The target is a DUF3997 domain-containing protein from Treponema denticola, possibly just one domain of it.

Target sequence: MSDYLNVSDIPPEVLMYQYDDNFIVAKQKPRRYKEFNYTYNEGYKYSKGLDSEYYWIIKKKEKKNFGPLEYSQFIRLCDEFYVPENLRLN

The site centers on a helix running from Y71 to F81, together with the strand and loop before it. The binder is an antibody Fv.

Starting design: VH: QVKLVESGGGVVQPGRSLRLSCEASGFPISRAWMHWVRQAPGKGLEWVAVILRSGSLKYYADSVKGRFTISRDNSKNTVFMQMDSLRAEDTAVYYCHRIRFSGDILSSYWGQGTLVTVSS VL: DIQMTQSPSTLSASVGDRVTITCRASQFIFDQLAWYQQKPGKAPKLLIYKASRLESGVPSRFSGSGSETHFTLTISSLQPDDVATYYCQEYLDAAGTFGQGTKVEIK

Co-folded model of the target and the binder:
Amino acid sequence: MSDYLNVSDIPPEVLMYQYDDNFIVAKQKPRRYKEFNYTYNEGYKYSKGLDSEYYWIIKKKEKKNFGPLEYSQFIRLCDEFYVPENLRLN
Amino acid sequence: QVKLVESGGGVVQPGRSLRLSCEASGFPISRAWMHWVRQAPGKGLEWVAVILRSGSLKYYADSVKGRFTISRDNSKNTVFMQMDSLRAEDTAVYYCHRIRFSGDILSSYWGQGTLVTVSS
Amino acid sequence: DIQMTQSPSTLSASVGDRVTITCRASQFIFDQLAWYQQKPGKAPKLLIYKASRLESGVPSRFSGSGSETHFTLTISSLQPDDVATYYCQEYLDAAGTFGQGTKVEIK
């Protein structure tokens, strides 16, 4: 299988994404099947519940992902990682 | 060198207003997230507000929402906080705080604080 | 909002003792955690950022560890100059929430 993280490593539903040589960023809404608890992220829960949209950052060369993130957290990490402004999905 | 100087503190009665200023030098505030952090006498640090680099995104602690407004004037390199409907529990030293990453290095700068006392 | 729970509230130890302060986040904050030292009448001073990176000029007896939700500040051999209040702060969220603080004293 691939040694690289890519957009398919982000849980569905990926609503939009952008990328360059260093980063993949995405907006994601958790898929709700049956109101059963489900997890696509090994971190803690979706902090605003399953009806909210979340953001993801993949640092491609480091093979690290960050998510699910609330918008303010996403922008904070974009500043820290020097994610180009044109990738920031708004 | 980076320097933050707060001003505008004082003694006021409950229900009154004050406007705090934080004048920055050594960096343009338009490139930073600028925070207000307060500390009540004998208590811990409490985050109050932030204004992001664009100036259009602002966030507030629940305890001050609707009463406090953060703003800035880039031409004066100054961050403001308008504090309306002041309460006794707003009594604190108010710090201006800059936190910013430059690659792997964090820079953190604090002013020396300005005291706000709200009492009858 | 992210809640930061810091313990203990007060810690008393002898010079030379190993001192450990803990901080727990209510959600994943990755390594987006800083530790500050504050002495009375002064603004806080940054000790550690990114959970484990020592700020320039900070003595090597200070160290930080942890990731995700559990973080530790350690002073390997307590010195008189280390009497202060210590705070953790998450900086993942715009809010930048602080722990409640730990006052460190010498017996």

Binder residues always carry VH or VL and are numbered sequentially along each chain; unprefixed residues belong to the target. All structures and binding effects here are computed, and none is measured. Each step edits the incumbent, the best design so far.

Q: VH W33 rests on I75 and R76 and hydrogen-bonds to D79, while VL L92 touches Q73 and L77. What do VH W33→H and VL L92→Y do?

A: They bring a predicted loss and are dropped. The variant has no reliable pose, so contacts cannot explain the result.

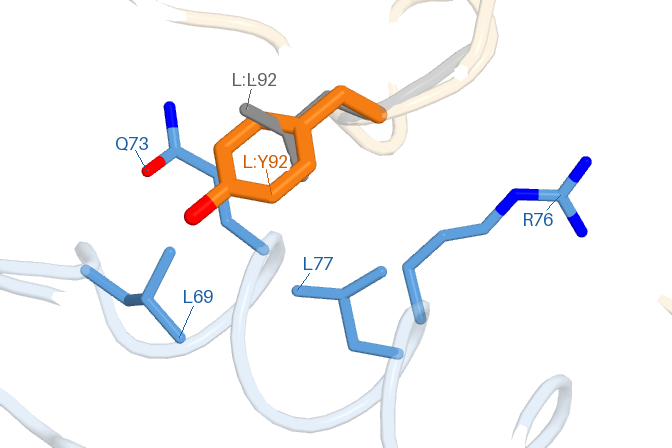
VL L92→Y, overlaid on the earlier pose near Q73 and L77, with the old side chain gray, the new one orange and target residues blue. In every panel, a dashed line is a polar contact in that particular model; the text goes by what most predictions agree on, which may be fewer bonds.

Q: VL Q32 touches L77 and hydrogen-bonds to E80; VL A95 has no steady contact. What follows from VL Q32→Y and VL A95→R?

A: This better predicted binder becomes the incumbent. VL Y32 keeps the hydrogen bond and lies against R76, L77 and E80, while VL R95 forms a salt bridge with E70. Together these probably outweigh the lost bridge between VL K50 and E80.

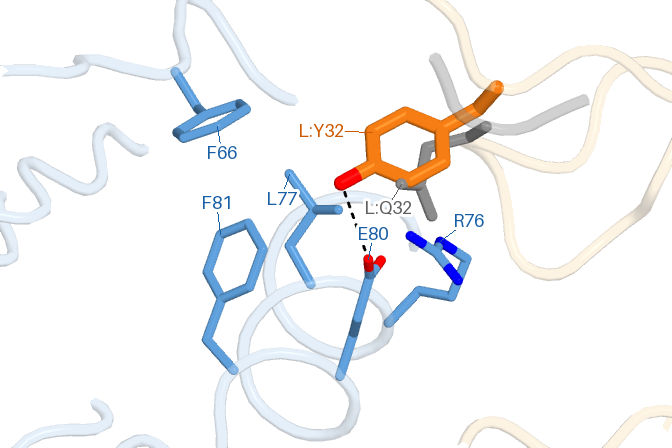
VL Q32→Y beside R76, L77 and E80.

Q: VH F101 leans on R76, which also hydrogen-bonds to the backbone of VL Y91. How do VH F101→N and VL Y91→D fare?

A: The pair is predicted to weaken binding and is discarded. VL D91 adds a salt bridge to R76, but VH N101 only grazes R76 and E80. The new charge pair may not repay the removal of two aromatic rings.

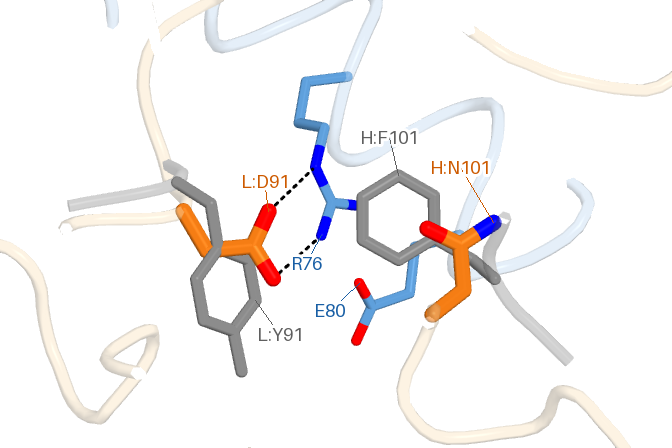
VH F101→N and VL Y91→D near R76 and E80.

Q: VH S102 brushes Y82, and VL R95 pairs with E70. What about VH S102→D with VL R95→A?

A: The predicted loss is large, and the incumbent stays. No trustworthy pose emerges, though making the binder more negative plausibly suits this acidic site poorly.

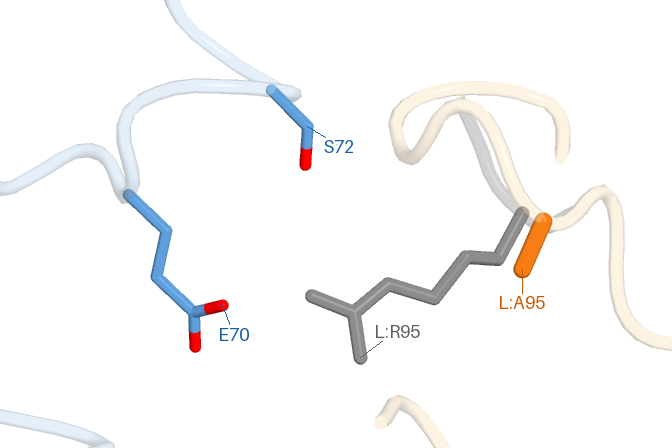
VL R95→A near E70 and S72.

Q: Neither VH G55 nor VL G96 steadily touches the target. Do VH G55→R and VL G96→T matter?

A: They give a large predicted gain and are both kept. Neither new residue makes steady contact, although VL Q27 gains a hydrogen bond to Q73. The contacts explain little; replacing flexible glycines might steady the loops.

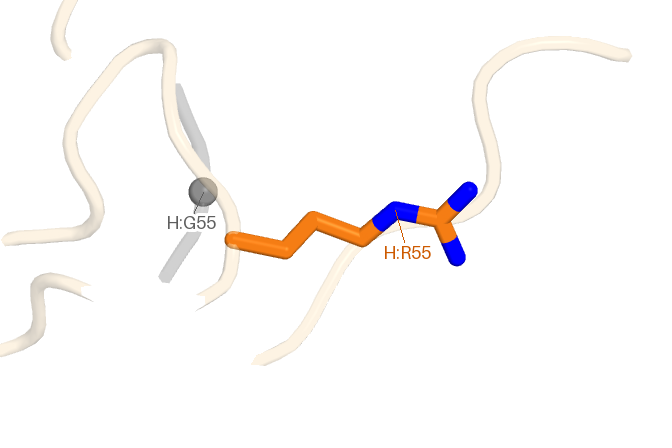
VH G55→R, with no target residue close enough to draw.

Q: VL L92 sits against L69, Q73 and L77, with its backbone bonded to R76. What does VL L92→M do?

A: It is predicted to destabilize the complex, so leucine stays. Methionine retains the Q73 and R76 contacts but loses L69 and L77. Branched leucine seems to fit this hydrophobic patch better.

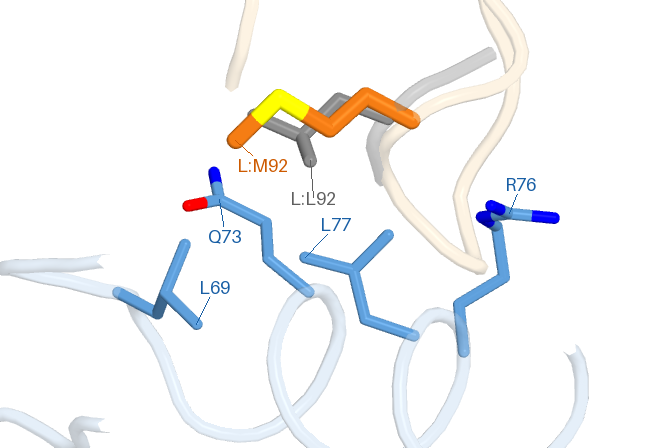
VL L92→M among L69, Q73, R76 and L77.

Q: VH R53 forms a salt bridge with D79; VL Y32 covers L77 and hydrogen-bonds to E80. What comes of VH R53→K and VL Y32→V?

A: The result is a much poorer predicted binder, which is set aside. VH K53 touches D79 without the bridge, and VL V32 merely skims R76. Either the lost charge pair or the missing tyrosine could be responsible.

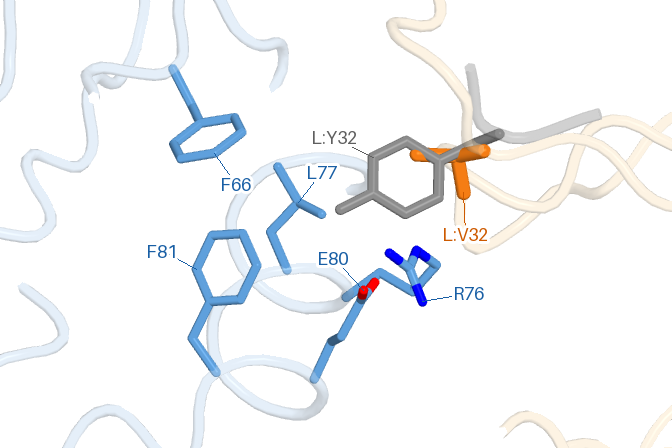
VL Y32→V beside R76, L77 and E80.

Q: VL R95 pairs with E70 and hydrogen-bonds to S72. What happens with VL R95→A alone?

A: This step is predicted to weaken binding greatly, and arginine stays. Alanine makes no steady contact, and neighboring VL A94 loses its hold on S72. A long, positive side chain may help seat the loop near acidic E70.

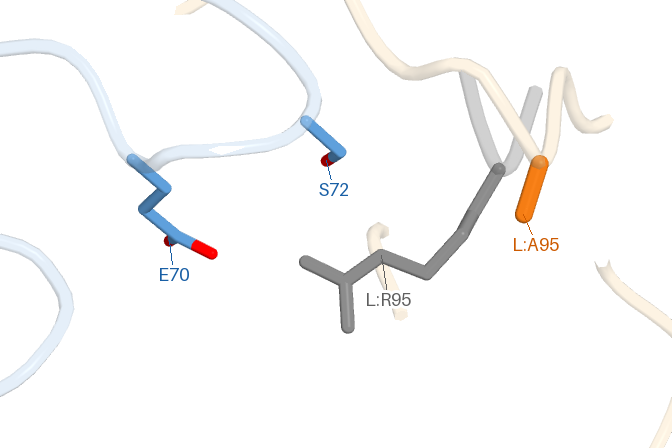
VL R95→A with E70 and S72.

Q: VL F30 lies against F66. How does VL F30→Y compare?

A: It is predicted to strengthen binding and joins the incumbent. The ring still meets F66, and a new hydrogen bond reaches the backbone of G67. The hydroxyl likely adds an anchor without sacrificing packing.

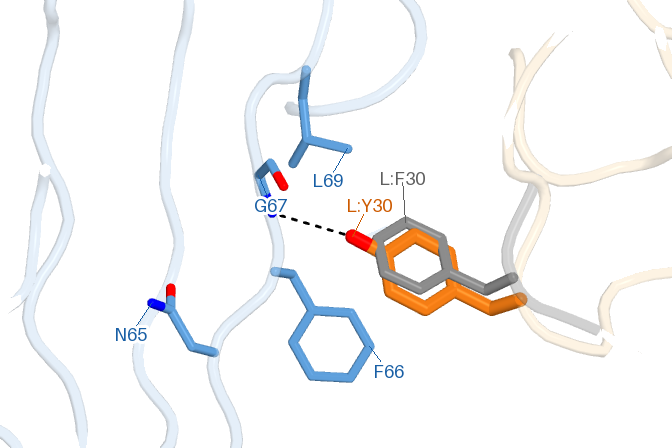
VL F30→Y near F66 and G67.

Q: VH F101 contacts R76 and E80, while VL Y32 contacts L77 and hydrogen-bonds to E80. What do VH F101→E and VL Y32→L yield?

A: They yield a predicted loss, and neither is kept. VH E101 bridges to R76 but sits near the like charge of D79, and VL L32 touches E80 without a hydrogen bond. Repulsion and reduced aromatic packing may both contribute.

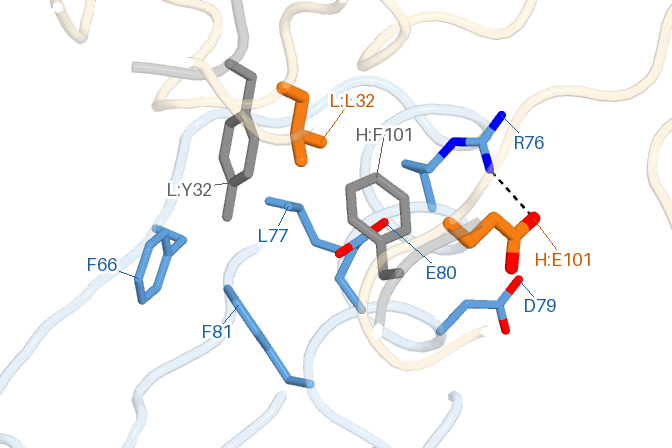
VL Y32→L and VH F101→E around R76, L77, D79 and E80.

Q: VH L52 lightly touches I75, and VH Y59 rests on S72. What is the effect of VH L52→V and VH Y59→S?

A: They are predicted to destabilize the complex severely and are dropped. The variant cannot be placed with confidence; shrinking both side chains perhaps removes support along the helix.

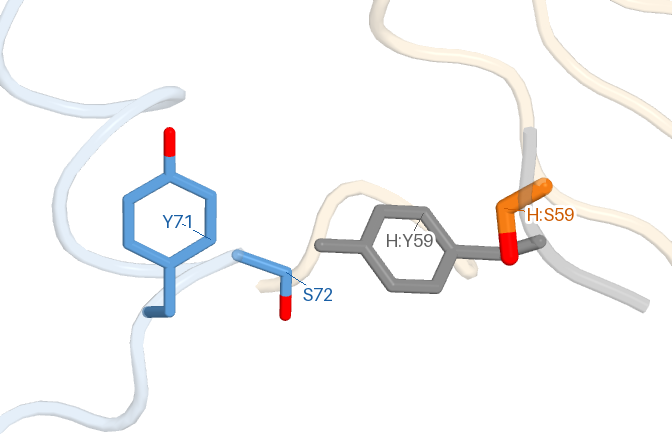
VH Y59→S beside Y71 and S72.

Q: VH R53 pairs with D79 but lies near positive R88; VL L92 contacts Q73, L77 and, through its backbone, R76. What about VH R53→L with VL L92→D?

A: A large predicted loss leaves the incumbent in place. The pose is uncertain, but removing a salt-bridge partner and putting a charge beside L77 are both plausible costs.

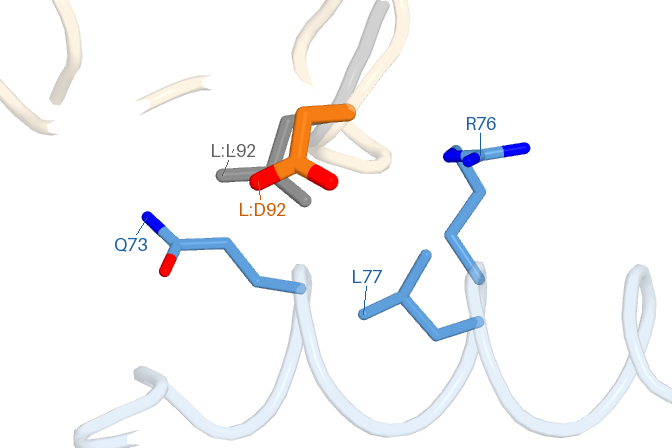
VL L92→D, overlaid on the earlier pose near Q73, R76 and L77.

Q: VH L57 grazes Y71 and I75, while VL Y30 engages F66 and G67. How do VH L57→I and VL Y30→G fare?

A: They make a far poorer predicted binder and are discarded. VH I57 settles against I75, but VL G30 has no steady contact, and VL Q27 lets go of S47 and Q73. Losing the ring is a plausible cause, though this step does not isolate it.

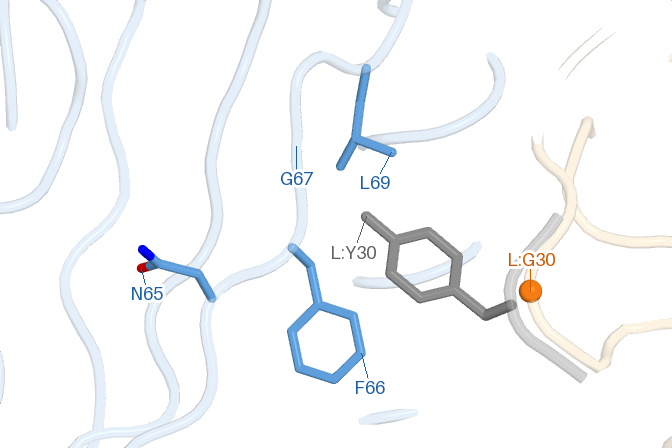
VL Y30→G near F66 and G67.

Q: VH R53 bridges to D79, and VL D93 hydrogen-bonds to S72 and Q73 while close to negative E70. What follows from VH R53→Y and VL D93→L?

A: Binding is predicted to weaken sharply, so the incumbent stands. There is no dependable pose to inspect, but both edits remove polar groups that probably help position the binder.

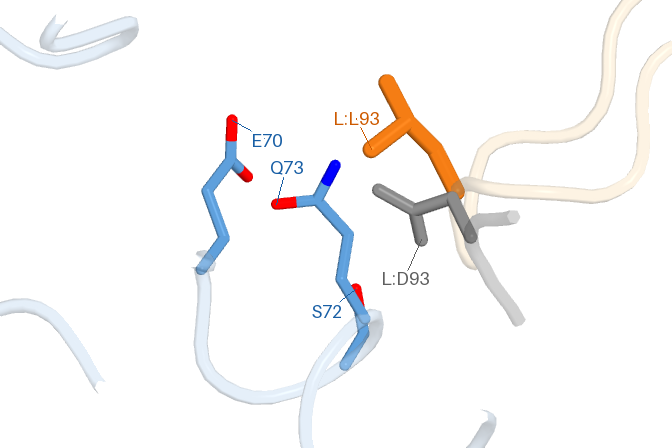
VL D93→L beside E70, S72 and Q73.

Q: VL D93 holds S72 and Q73 next to the like charge of E70. What does VL D93→T do by itself?

A: It causes a large predicted loss, leaves the pose unresolved and is dropped. Aspartate's hydrogen bonds appear to be worth more than relief from the nearby charge, and threonine may lack the geometry to replace them.

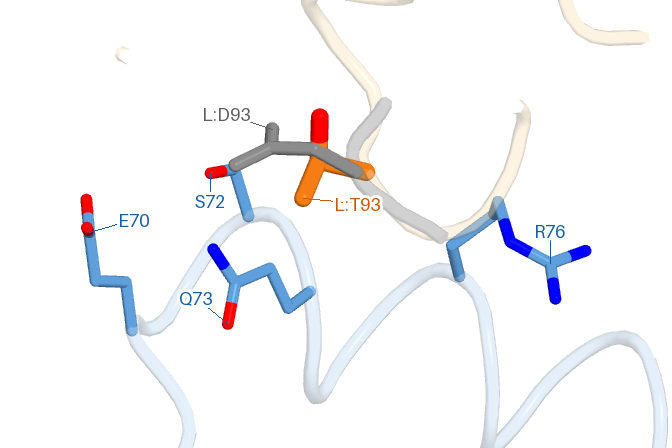
VL D93→T, overlaid on the earlier pose near E70, S72 and Q73.

Q: VL R95 bridges to E70 and bonds to S72, with positive K48 nearby. How does VL R95→K compare?

A: Predicted binding is about the same, and the incumbent stays. Lysine only brushes S72, losing both the bridge and the close approach to K48. Given the alanine result, length or positive charge may matter more than that particular bridge.

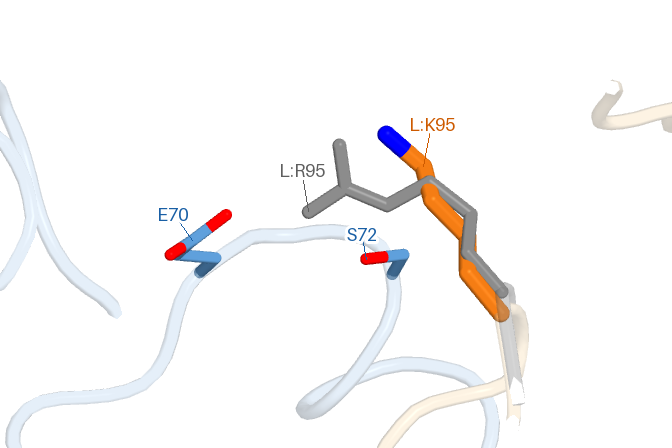
VL R95→K near E70 and S72.

Q: VL Q27 touches S47 and hydrogen-bonds to E70 and Q73; VL R95 engages E70 and S72. What happens with VL Q27→S and VL R95→K?

A: Predicted binding is essentially unchanged, and neither edit is kept. VL S27 scarcely reaches S47, while VL K95 rests on S72. The hydrogen bonds of VL Q27 therefore seem dispensable in this setting.

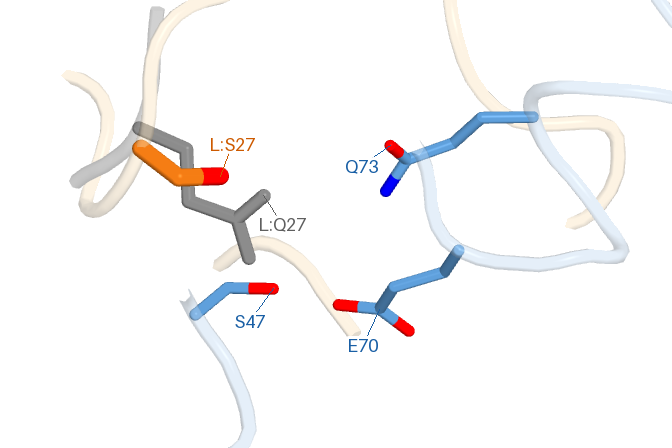
VL Q27→S with S47, E70 and Q73.

The best design overall comes from the VL F30→Y step and is a far better predicted binder than the start. It also carries VH G55→R, VL Q32→Y, VL A95→R and VL G96→T, and its modelled interface is confident.

Final design: VH: QVKLVESGGGVVQPGRSLRLSCEASGFPISRAWMHWVRQAPGKGLEWVAVILRSRSLKYYADSVKGRFTISRDNSKNTVFMQMDSLRAEDTAVYYCHRIRFSGDILSSYWGQGTLVTVSS VL: DIQMTQSPSTLSASVGDRVTITCRASQFIYDYLAWYQQKPGKAPKLLIYKASRLESGVPSRFSGSGSETHFTLTISSLQPDDVATYYCQEYLDARTTFGQGTKVEIK

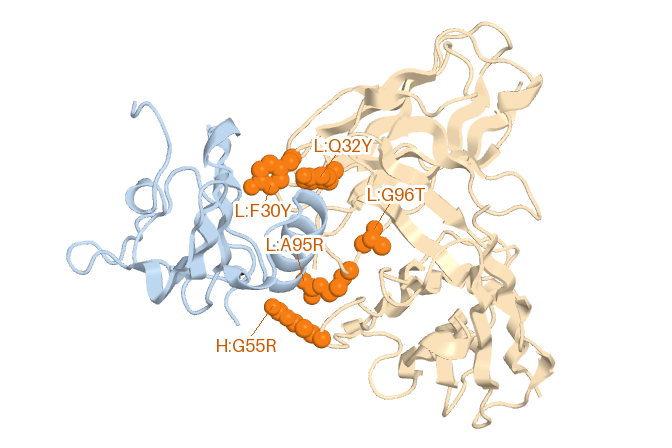
The whole final complex, with the target pale blue, the binder pale orange and side chains that differ from the start as orange spheres.

The predictions favor aromatic and hydrophobic packing along the helix, bordered by well-placed polar groups. Single edits give the clearest preferences: tyrosine at VL 30 for F66 and the G67 backbone, leucine at VL 92 against Q73 and L77, aspartate at VL 93 for S72 and Q73, and arginine or lysine at VL 95.

Paired edits, with less certain credit, support VL Y32 at L77 and E80, VH W33 and VH F101 around R76, VH Y59 on S72, and VH R53 opposite D79. VH R55 and VL T96 are favored together despite making no steady contact. The predictions argue against shrinking the contacting aromatics, trading them for acids that pair with R76, or removing VL D93 merely because a like charge is near.